# Questions at a Charged and Greasy Surface: A Nanobody Meets a THUMP Domain

How does one small protein hold a surface that is oily in the middle and positively charged along its side? The target is a THUMP domain-containing protein from Nitrososphaerota, possibly a single domain of it. Every structure and every outcome here is a computer prediction; nothing has been measured at the bench.

Target sequence: MTGSGQQGSAISVKARAICGPTESEEKIRQAIVRALGLTREPSFTAHKLTGVFGEPITVLETELAGMDAEAALRRLEESLPSGYLEAGTESAGRVKTIHVRLNKQFALLGVIQPVSEDAIKIEIRIRKEY

The site lies mostly on strands. Leu49, Ile57, Val59 and Ile18 of the target offer apolar surface, while its Lys14, Arg16, Arg101 and Lys121 bring positive charge. Target Glu90 and Glu117 add negative spots. A binder must bury grease and answer charge at once.

The binder is a nanobody, a single antibody domain whose three variable loops (CDRs) do most of the touching.

Starting sequence: QVQLQESGGGLVQAGGSLRLSCAASGTITSSDYYGWYRQAPGKEREFVATILSDGRRYYADSVKGRFTISRDNAKNTVYLQMNSLKPEDTAVYYCAVNHNDILISPSDADYWGQGTQVTVSS

In silico complex, binder last:
């Protein structure tokens, strides 16, 4: 049984993480790459923001489509506790959106560990079959 | 499922201050993310400020040090305190909510308010 039979087909997988002023952008990119199970670094968008005291922070973002999105979905299905990928909201066009939050430091080590704060945030959009 | 209503806009002299409010109702919790955006005539809607569910706050460079975002979870209300206003701050200001992640680009918004006009005269 393929992952598409259980969760539908992946339209996209978007990952974001905040890189604080004392964190390495390179290590955060690596954490995202490993969390998504990628073999090479994807294209990242860096959103530059300013904190309360004028300190710079960066939100690193990448979005996968096609086979890369499907592979990332399968990795997450295999690694996450039961039920984490079953929650979601369905919208027009039979699209289900699932949200996952992973520990940045554990992801850098190749370990998939859910966390509530300071996470790699992953949005998975899935097209459901009729 | 979420309704957002901005208020507090108006006409103000350059150098003045205004405080905008955004009252949220519907399926809203303390875990939601809020943002303020603005749109000047003939321009695209642009990011102003965002507040995360854990209380961290971030700003566009153009408003840093002058604007402050805050929230009151008991009232489901977010505020934008705007000080040292300039004519280039003239715009319709919009409140937005995302249930899951930080608001940066306009496409991040799950819900929008109807907007409140801020006009800063020289």
């Amino acid at each position: 049984m393929t992952g598409s039979g259980q969760q539908g087909s992946a339209i996209s997988v978007k990952a974001r993480a905040i890189c604080g002023p004392t964190e390495s952008e390179e290590k955060i990119r690596q954490a995202i790459v490993r969390a998504l199970g990628l073999t090479r670094e994807p294209s990242f968008t860096a959103h530059k923001l300013t904190g309360v005291f004028g300190e710079p922070i960066t939100v690193l973002e990448t979005e996968l489509a096609g086979m890369d999105a499907e592979a990332a979905l399968r990795r997450l299905e295999e690694s996450l506790p039961s039920g984490y990928l079953e929650a979601g909201t369905e919208s027009a066009g039979r699209v289900k959106t699932i949200h996952v939050r992973l520990n940045k430091q554990f992801a850098l080590l190749g370990v998939i560990q859910p966390v509530s704060e300071d996470a790699i945030k992953i949005e998975i959009r899935i097209r459901k079959e009729y | 499922q979420v309704q957002l209503q901005e208020s507090g806009g108006g006409l103000v002299q350059a150098g003045g201050s205004l405080r905008l409010s955004c009252a949220a109702s519907g399926t809203i919790t303390s875990s939601d993310y809020y943002g303020w955006y603005r749109q000047a005539p003939g321009k695209e809607r642009e990011f102003v400020a965002t507040i995360l569910s854990d209380g961290r706050r971030y700003y566009a460079d153009s408003v840093k040090g002058r604007f402050t975002i805050s929230r009151d979870n008991a009232k489901n209300t977010v505020y934008l305190q705007m000080n040292s206003l300039k004519p280039e701050d003239t715009a319709v200001y919009y409140c937005a909510v995302n249930h899951n992640d930080i608001l940066i680009s306009p496409s991040d918004a799950d819900y929008w308010g109807q907007g409140t006009q801020v006009t800063v005269s020289s």

In the starting model, CDR2 lies over the apolar part: binder Tyr58 covers target Leu49, Thr50, Gly51 and Ile57. CDR3 handles much of the charge, with binder Asp101 and Asp108 facing target Arg16, and also puts Ile104 against target His47, Leu49 and Val59. This nanobody is the first template. Each design changes the current template, and only a design that ranks better replaces it.

## 1. Y58F and I102P

What if Tyr58 in CDR2 loses its hydroxyl while Ile102 in CDR3 becomes proline? Tyr58 covers target Leu49, Thr50, Gly51 and Ile57; Ile102 gives a backbone hydrogen bond to target Arg16.

Result: the design ranks far worse, and the template stays. The model finds no placement it trusts, so new contacts cannot be read. Proline's rigid ring may disturb the backbone at 102, but the pair cannot be separated.

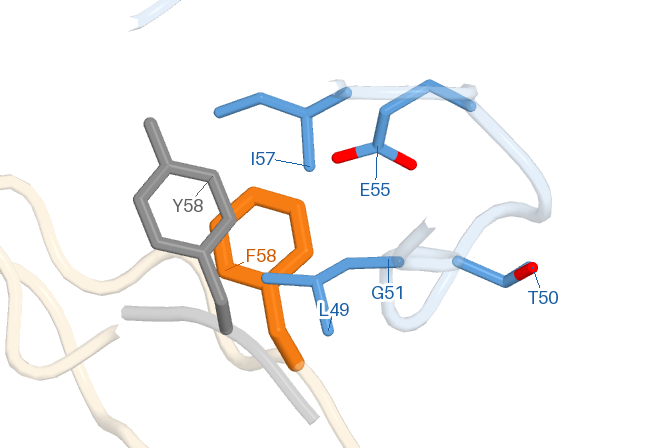
Y58F near target Leu49, Thr50, Gly51 and Ile57, with the old side chain gray, the new one orange and the target's residues blue. Only one of the repeated predictions is pictured each time, with dashes for its possible hydrogen bonds; the text goes by what most predictions agree on, which may be fewer bonds.

## 2. Y33F and D101F

Can two phenylalanines serve beside target Lys121? In the template, CDR1 Tyr33 hydrogen-bonds to that lysine, and CDR3 Asp101 forms salt bridges with target Arg16 and Lys121.

Result: predicted affinity decreases greatly, and the template is kept. No reliable pose emerges. Phenylalanine can neither hydrogen-bond through its side chain nor carry charge, a likely handicap beside basic residues, though the two replacements share the blame.

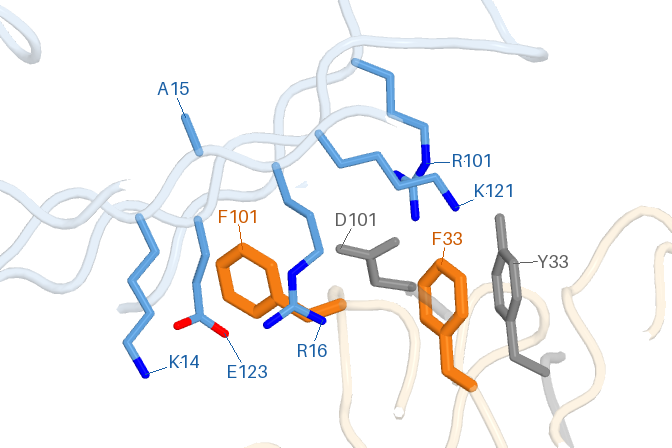
Y33F and D101F near target Arg16, Arg101 and Lys121.

## 3. Y58W

Would a larger aromatic ring cover more at position 58? Here Tyr58 alone changes, giving up its place over target Leu49, Thr50, Gly51 and Ile57.

Result: this design ranks far worse, so the template is unchanged. The predicted complex is too uncertain to show what Trp58 touches. Tryptophan is bulkier than tyrosine, and the likely inference is that the extra size fits poorly here.

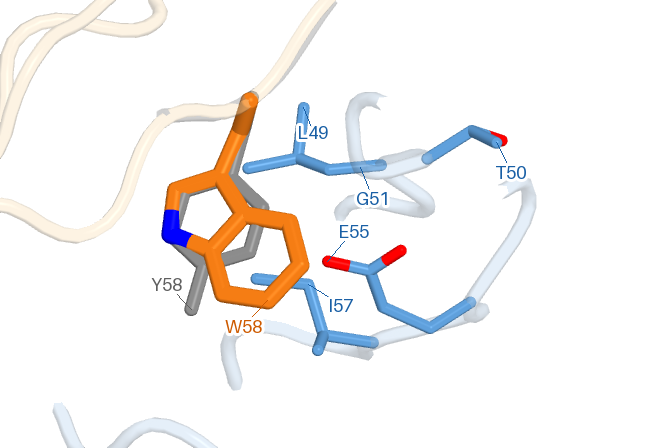
Y58W near target Leu49, Thr50, Gly51 and Ile57.

## 4. D101S

Does Asp101 need its charge, or is a small polar group enough? The aspartate forms salt bridges with target Arg16 and Lys121 and lies against the lysine.

Result: a large drop in predicted affinity; the template remains. With no dependable pose, the serine's contacts are unknown. Serine is polar but neutral, so the loss probably reflects two positive target residues left without their partner.

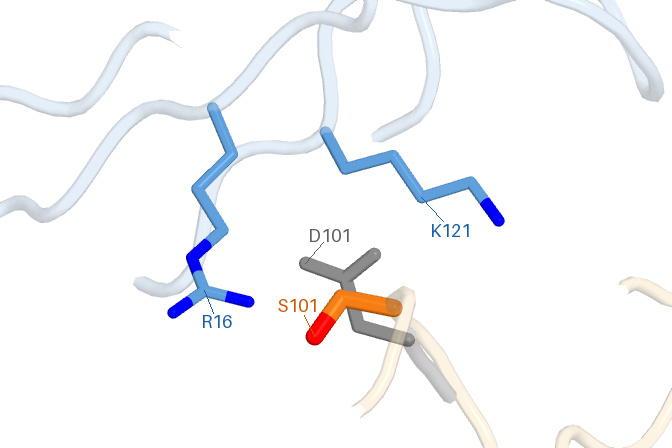
D101S near target Arg16 and Lys121.

## 5. D101S and D108N

What if both CDR3 acids become neutral? Asp101 pairs with target Arg16 and Lys121, and Asp108 forms a second salt bridge with Arg16.

Result: the design ranks far worse, and the template holds. The model again cannot place the binder with confidence. Removing two negative charges opposite a basic patch is a plausible cause, but this pair says nothing about D108N by itself.

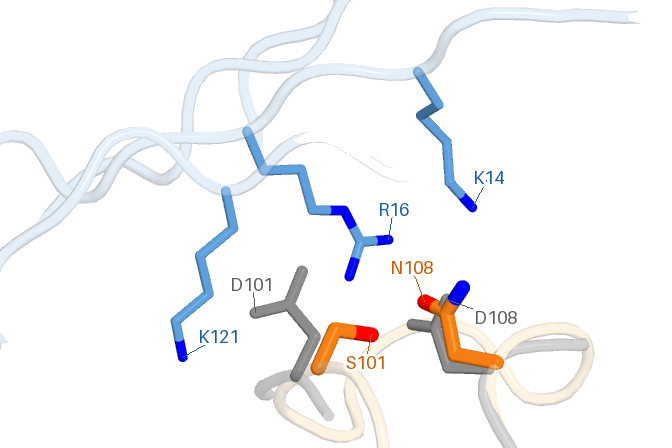
D101S and D108N near target Lys14, Arg16 and Lys121, laid onto the earlier design's pose.

## 6. R57T and Y58S

How much of CDR2's side-chain bulk is needed? Arg57 lies against target Val52, and its neighbor Tyr58 spreads over target Leu49, Thr50, Gly51 and Ile57.

Result: predicted affinity decreases, and the template stays in place. This time the contacts are legible. Thr57 only grazes target Thr50, and Ser58 keeps Leu49 alone. Binder Tyr59 loses its backbone pairing with Thr50 and its contact with Val52, and binder Asp61 loses a hydrogen bond to Thr50. The smaller side chains likely leave apolar surface uncovered, though the two replacements are not separated.

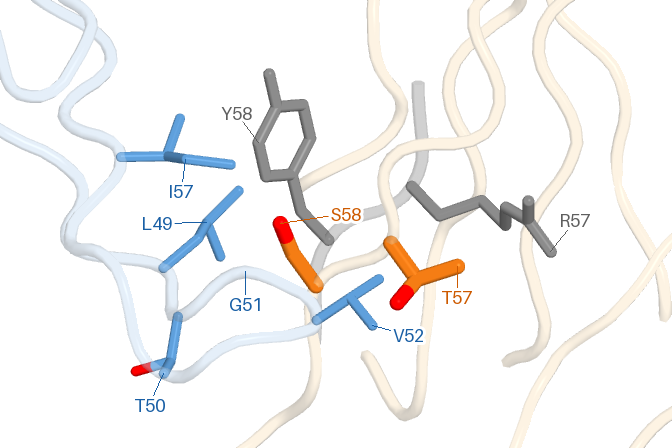
R57T and Y58S near target Leu49, Thr50, Gly51, Val52 and Ile57.

## 7. I102W and I104Q

Can CDR3 trade one isoleucine for a big ring and another for a polar chain? Ile102 gives its backbone hydrogen bond to target Arg16, while Ile104 sits against target His47, Leu49 and Val59.

Result: the design ranks far worse; the template is retained. Its pose is not trustworthy. A polar glutamine suits an apolar pocket poorly, which may contribute, but Trp102 could matter as much.

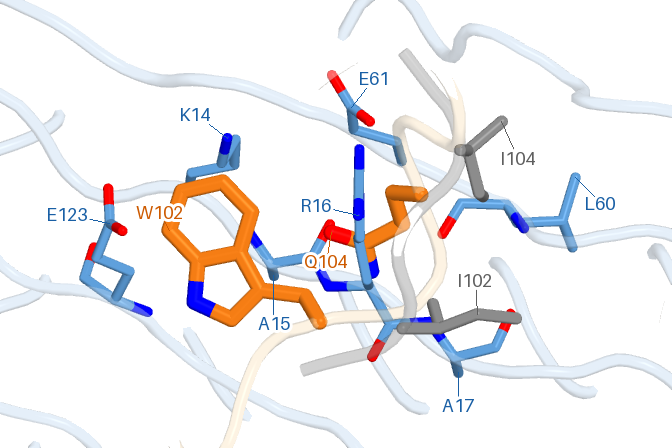
I102W and I104Q near target Arg16, Ala17 and Leu60, laid onto the earlier design's pose.

## 8. Y58D and Y59N

What happens when two neighboring tyrosines become small polar residues? Tyr58 covers target Leu49, Thr50, Gly51 and Ile57; Tyr59 pairs backbone to backbone with Thr50 and touches Val52.

Result: predicted affinity falls by a large margin, and the template carries on. No firm placement survives. Losing two aromatic rings over a partly apolar surface is the likely problem, shared between the replacements.

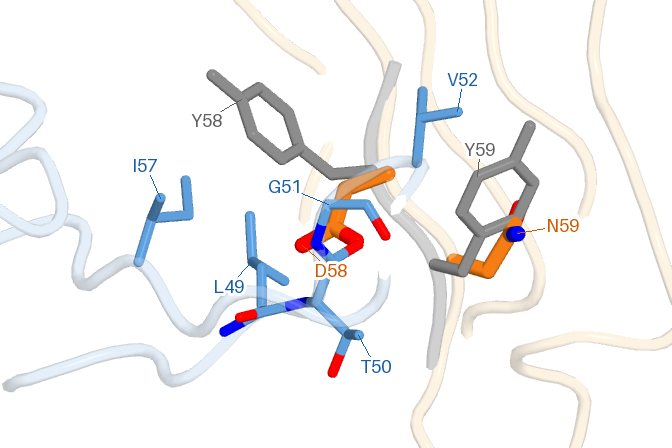
Y58D and Y59N near target Leu49, Thr50, Gly51, Val52 and Ile57, laid onto the earlier design's pose.

## 9. D108Y

Could an aromatic ring replace the acid at position 108? Asp108 forms a salt bridge with target Arg16.

Result: this single replacement ranks far worse, leaving the template as it was. The new contacts cannot be judged from so unsure a model. Tyrosine is larger and lacks the negative charge, so the lost charge pairing is a reasonable suspect.

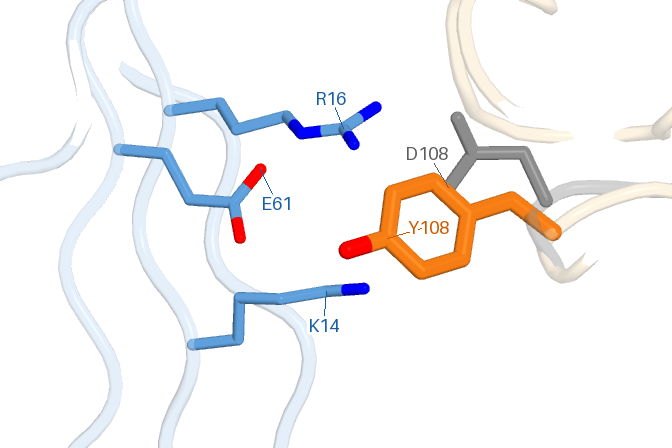
D108Y near target Lys14, Arg16 and Glu61, laid onto the earlier design's pose.

## 10. Y33H

Is any hydrogen-bonding ring good enough in CDR1? Tyr33 bonds to target Lys121 and is replaced by histidine.

Result: predicted affinity decreases greatly; the template does not change. The pose is unresolved. Histidine is smaller and can carry a positive charge, which would be unwelcome near lysine, although its charge state here is unknown.

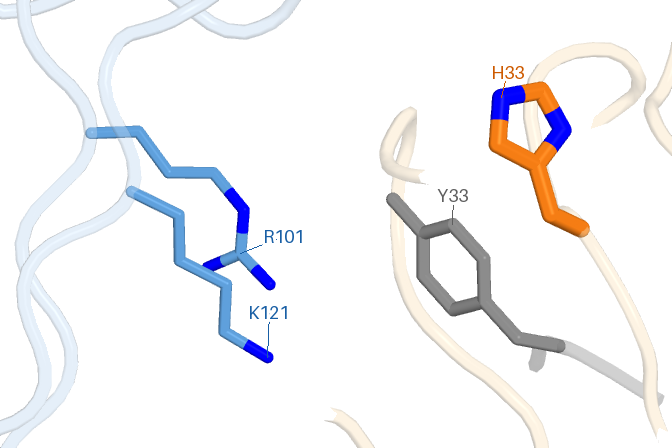
Y33H near target Arg101 and Lys121.

## 11. Y58W and D108M

Does the larger ring at 58 fare differently when Asp108 becomes methionine? Tyr58 covers target Leu49, Thr50, Gly51 and Ile57, and Asp108 pairs with target Arg16.

Result: the design ranks far worse, and the template persists. Nothing certain can be said about its contacts. Y58W already does badly alone, so this pair cannot show what D108M adds, though methionine does remove a charge facing arginine.

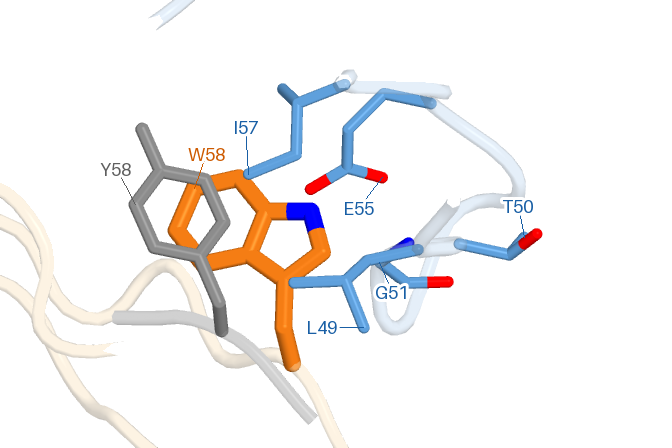
Y58W near target Leu49, Thr50, Gly51 and Ile57.

## 12. N100H

What does a histidine offer at position 100 in CDR3? Asn100 hydrogen-bonds to target His99 and rests on it, while its backbone bonds to target Arg101.

Result: the design ranks better and becomes the new template. His100 keeps the contacts with target His99 and adds a hydrogen bond and close contact with target Glu90. Its backbone now bonds to both Arg101 and Lys121. The larger polar ring probably helps by engaging the acid at Glu90.

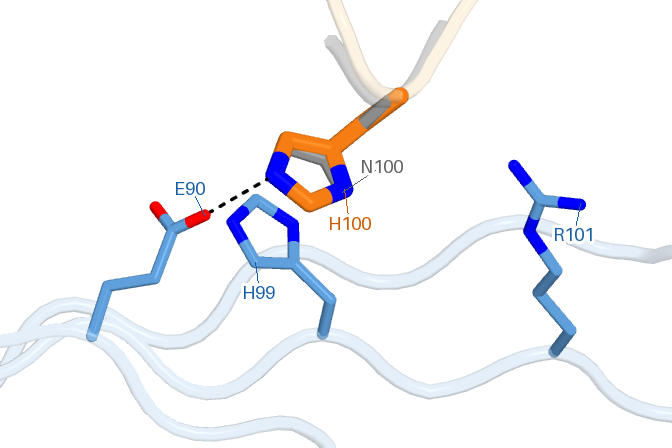
N100H near target Glu90, His99 and Arg101.

## 13. I102G

If Ile102 touches the target mainly through its backbone, is the side chain dispensable? Glycine tests this, starting from the backbone hydrogen bond to target Arg16.

Result: a large decrease in predicted affinity, so the His100 template stays. The model gives no secure pose. Glycine removes the side chain and makes the backbone more flexible, which may leave the loop less well held.

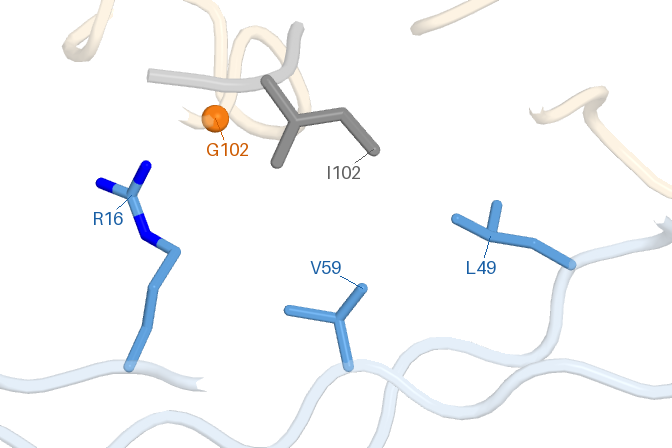
I102G near target Arg16, Leu49 and Val59.

## 14. I104L

Are isoleucine and leucine interchangeable at position 104? Ile104 lies against target His47, Leu49 and Val59, and leucine has the same size and greasiness but a different shape.

Result: the design ranks worse, and the template is kept. Leu104 holds all three contacts and also reaches target Arg16, but binder Asp61 loses its hydrogen bond to Thr50. The branching of the side chain may matter; the direct contacts alone do not explain the drop.

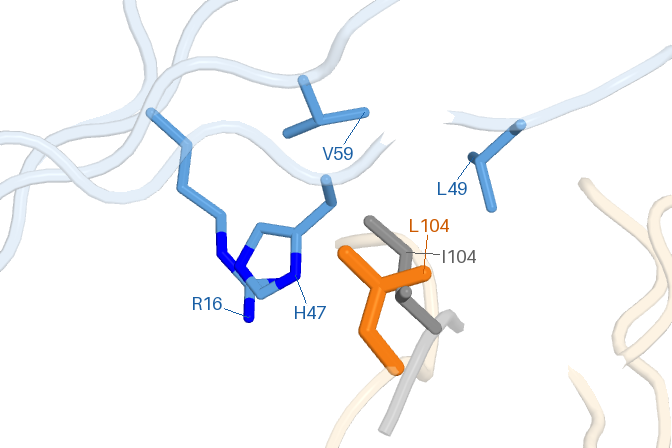
I104L near target Arg16, His47, Leu49 and Val59.

## 15. S53P and R57T

Can CDR2 take a rigid residue at 53 and a shorter one at 57? Ser53 has no steady contact with the target, and Arg57 lies against target Val52.

Result: predicted affinity increases, and this design becomes the template. Pro53 still has no steady contact, while Thr57 only skims target Thr50, Gly51 and Val52. The contacts do not explain the gain, and neither replacement can claim it.

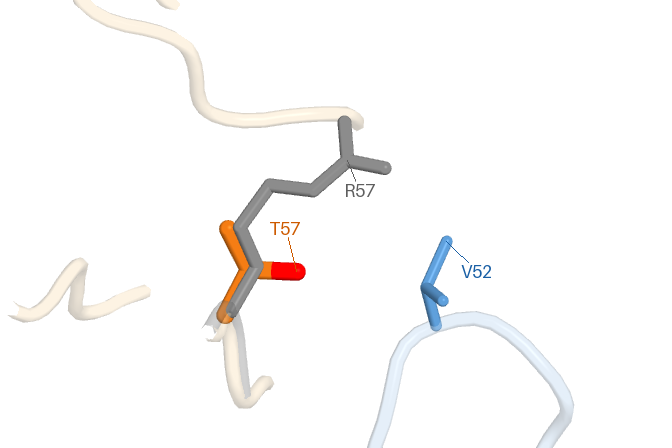
R57T near target Val52.

## 16. L52E

What if a greasy CDR2 residue at the margin becomes an acid? Leu52 makes only slight contact with target Ile18.

Result: the design ranks better and is carried forward as the template. Glu52 touches Ile18 just as lightly. Elsewhere, binder Tyr58 gives up Thr50 and Gly51, Asp61 loses its bond to Thr50, and binder Asp54 comes near target Glu117, a like charge. These changes look unfavorable, so the contacts leave the improvement unexplained.

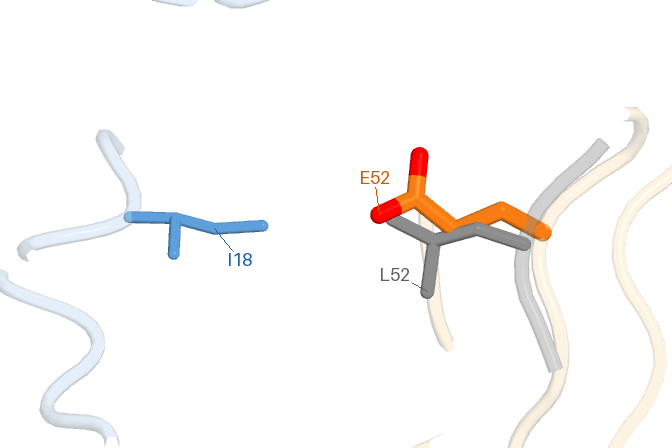
L52E near target Ile18.

## 17. I102Y

Would a tyrosine at 102 earn extra contact? Ile102 still supplies its backbone hydrogen bond to target Arg16.

Result: predicted affinity decreases, and the template remains. Yet Tyr102 keeps that bond and adds contact with target Ile18 and Lys121, while binder Tyr58 also gains Ile18. More contact does not mean a better rank; perhaps the bulkier ring carries a cost that the contact list does not show.

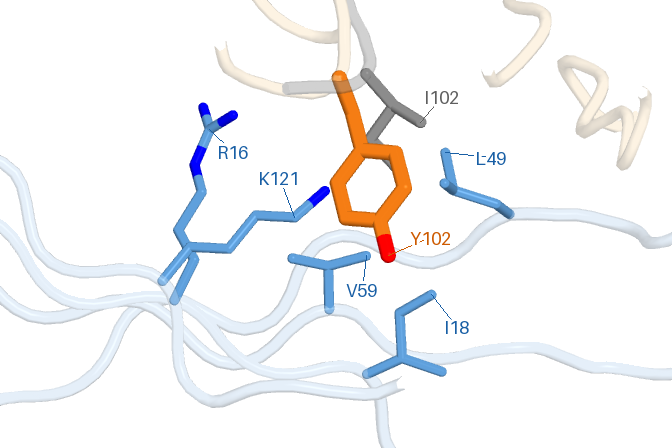
I102Y near target Arg16, Ile18, Leu49, Val59 and Lys121.

## 18. Y33E

Why not meet a lysine with a full negative charge? Tyr33 in the current template hydrogen-bonds to target Arg101 and Lys121.

Result: the design ranks worse, and the template stands. Glu33 does form a salt bridge with Lys121, but the bond to Arg101 is gone. Charge pairing apparently does not make up for losing the tyrosine's aromatic ring and its second partner.

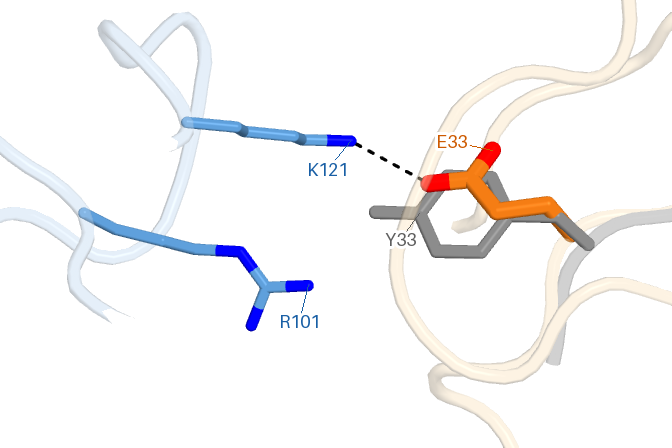
Y33E near target Arg101 and Lys121.

## The design that remains

The overall best carries N100H, S53P, R57T and L52E, and it ranks far better than the starting nanobody.

Final sequence: QVQLQESGGGLVQAGGSLRLSCAASGTITSSDYYGWYRQAPGKEREFVATIEPDGRTYYADSVKGRFTISRDNAKNTVYLQMNSLKPEDTAVYYCAVNHHDILISPSDADYWGQGTQVTVSS

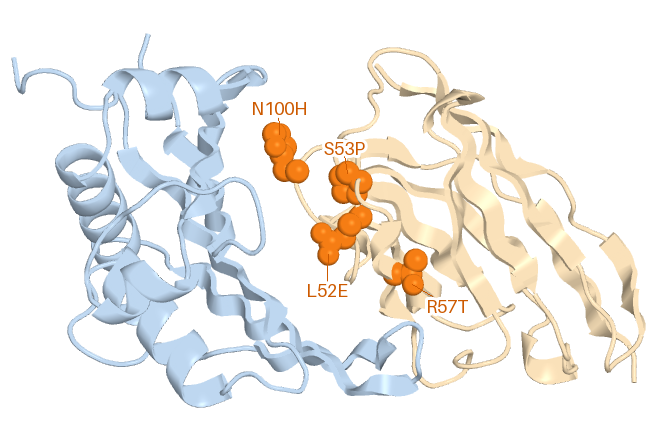
The whole final complex, with the target pale blue, the binder pale orange and the side chains that differ from the start as orange spheres.

## What does this target want from a binder?

The predictions favor acids in CDR3 facing the basic patch. At 101, neutral serine alone ranks far worse. At 108, tyrosine alone does too; asparagine and methionine also fail there, but only in company. In the final model, Asp101 pairs with target Arg16 and Lys121, and Asp108 with Lys14 and Arg16.

Tyrosine is favored at 33, where histidine and glutamate each do worse alone, so neither a ring nor a charge is sufficient. It is favored at 58 as well: tryptophan fails alone, while phenylalanine, serine and aspartate fail only in pairs. The apolar patch also favors isoleucine at 104, since even leucine ranks worse.

At 102, isoleucine outranks glycine and tyrosine, though its listed contact is only through the backbone. At 100, histidine is the clearest gain, reaching target Glu90 as well as His99.

The margin of CDR2 is more permissive. Glutamate at 52 helps, as does proline at 53 together with threonine at 57, for reasons the contacts do not reveal. What to avoid, then? Neutralizing the CDR3 acids, enlarging position 58, and assuming that one more contact must mean tighter predicted binding.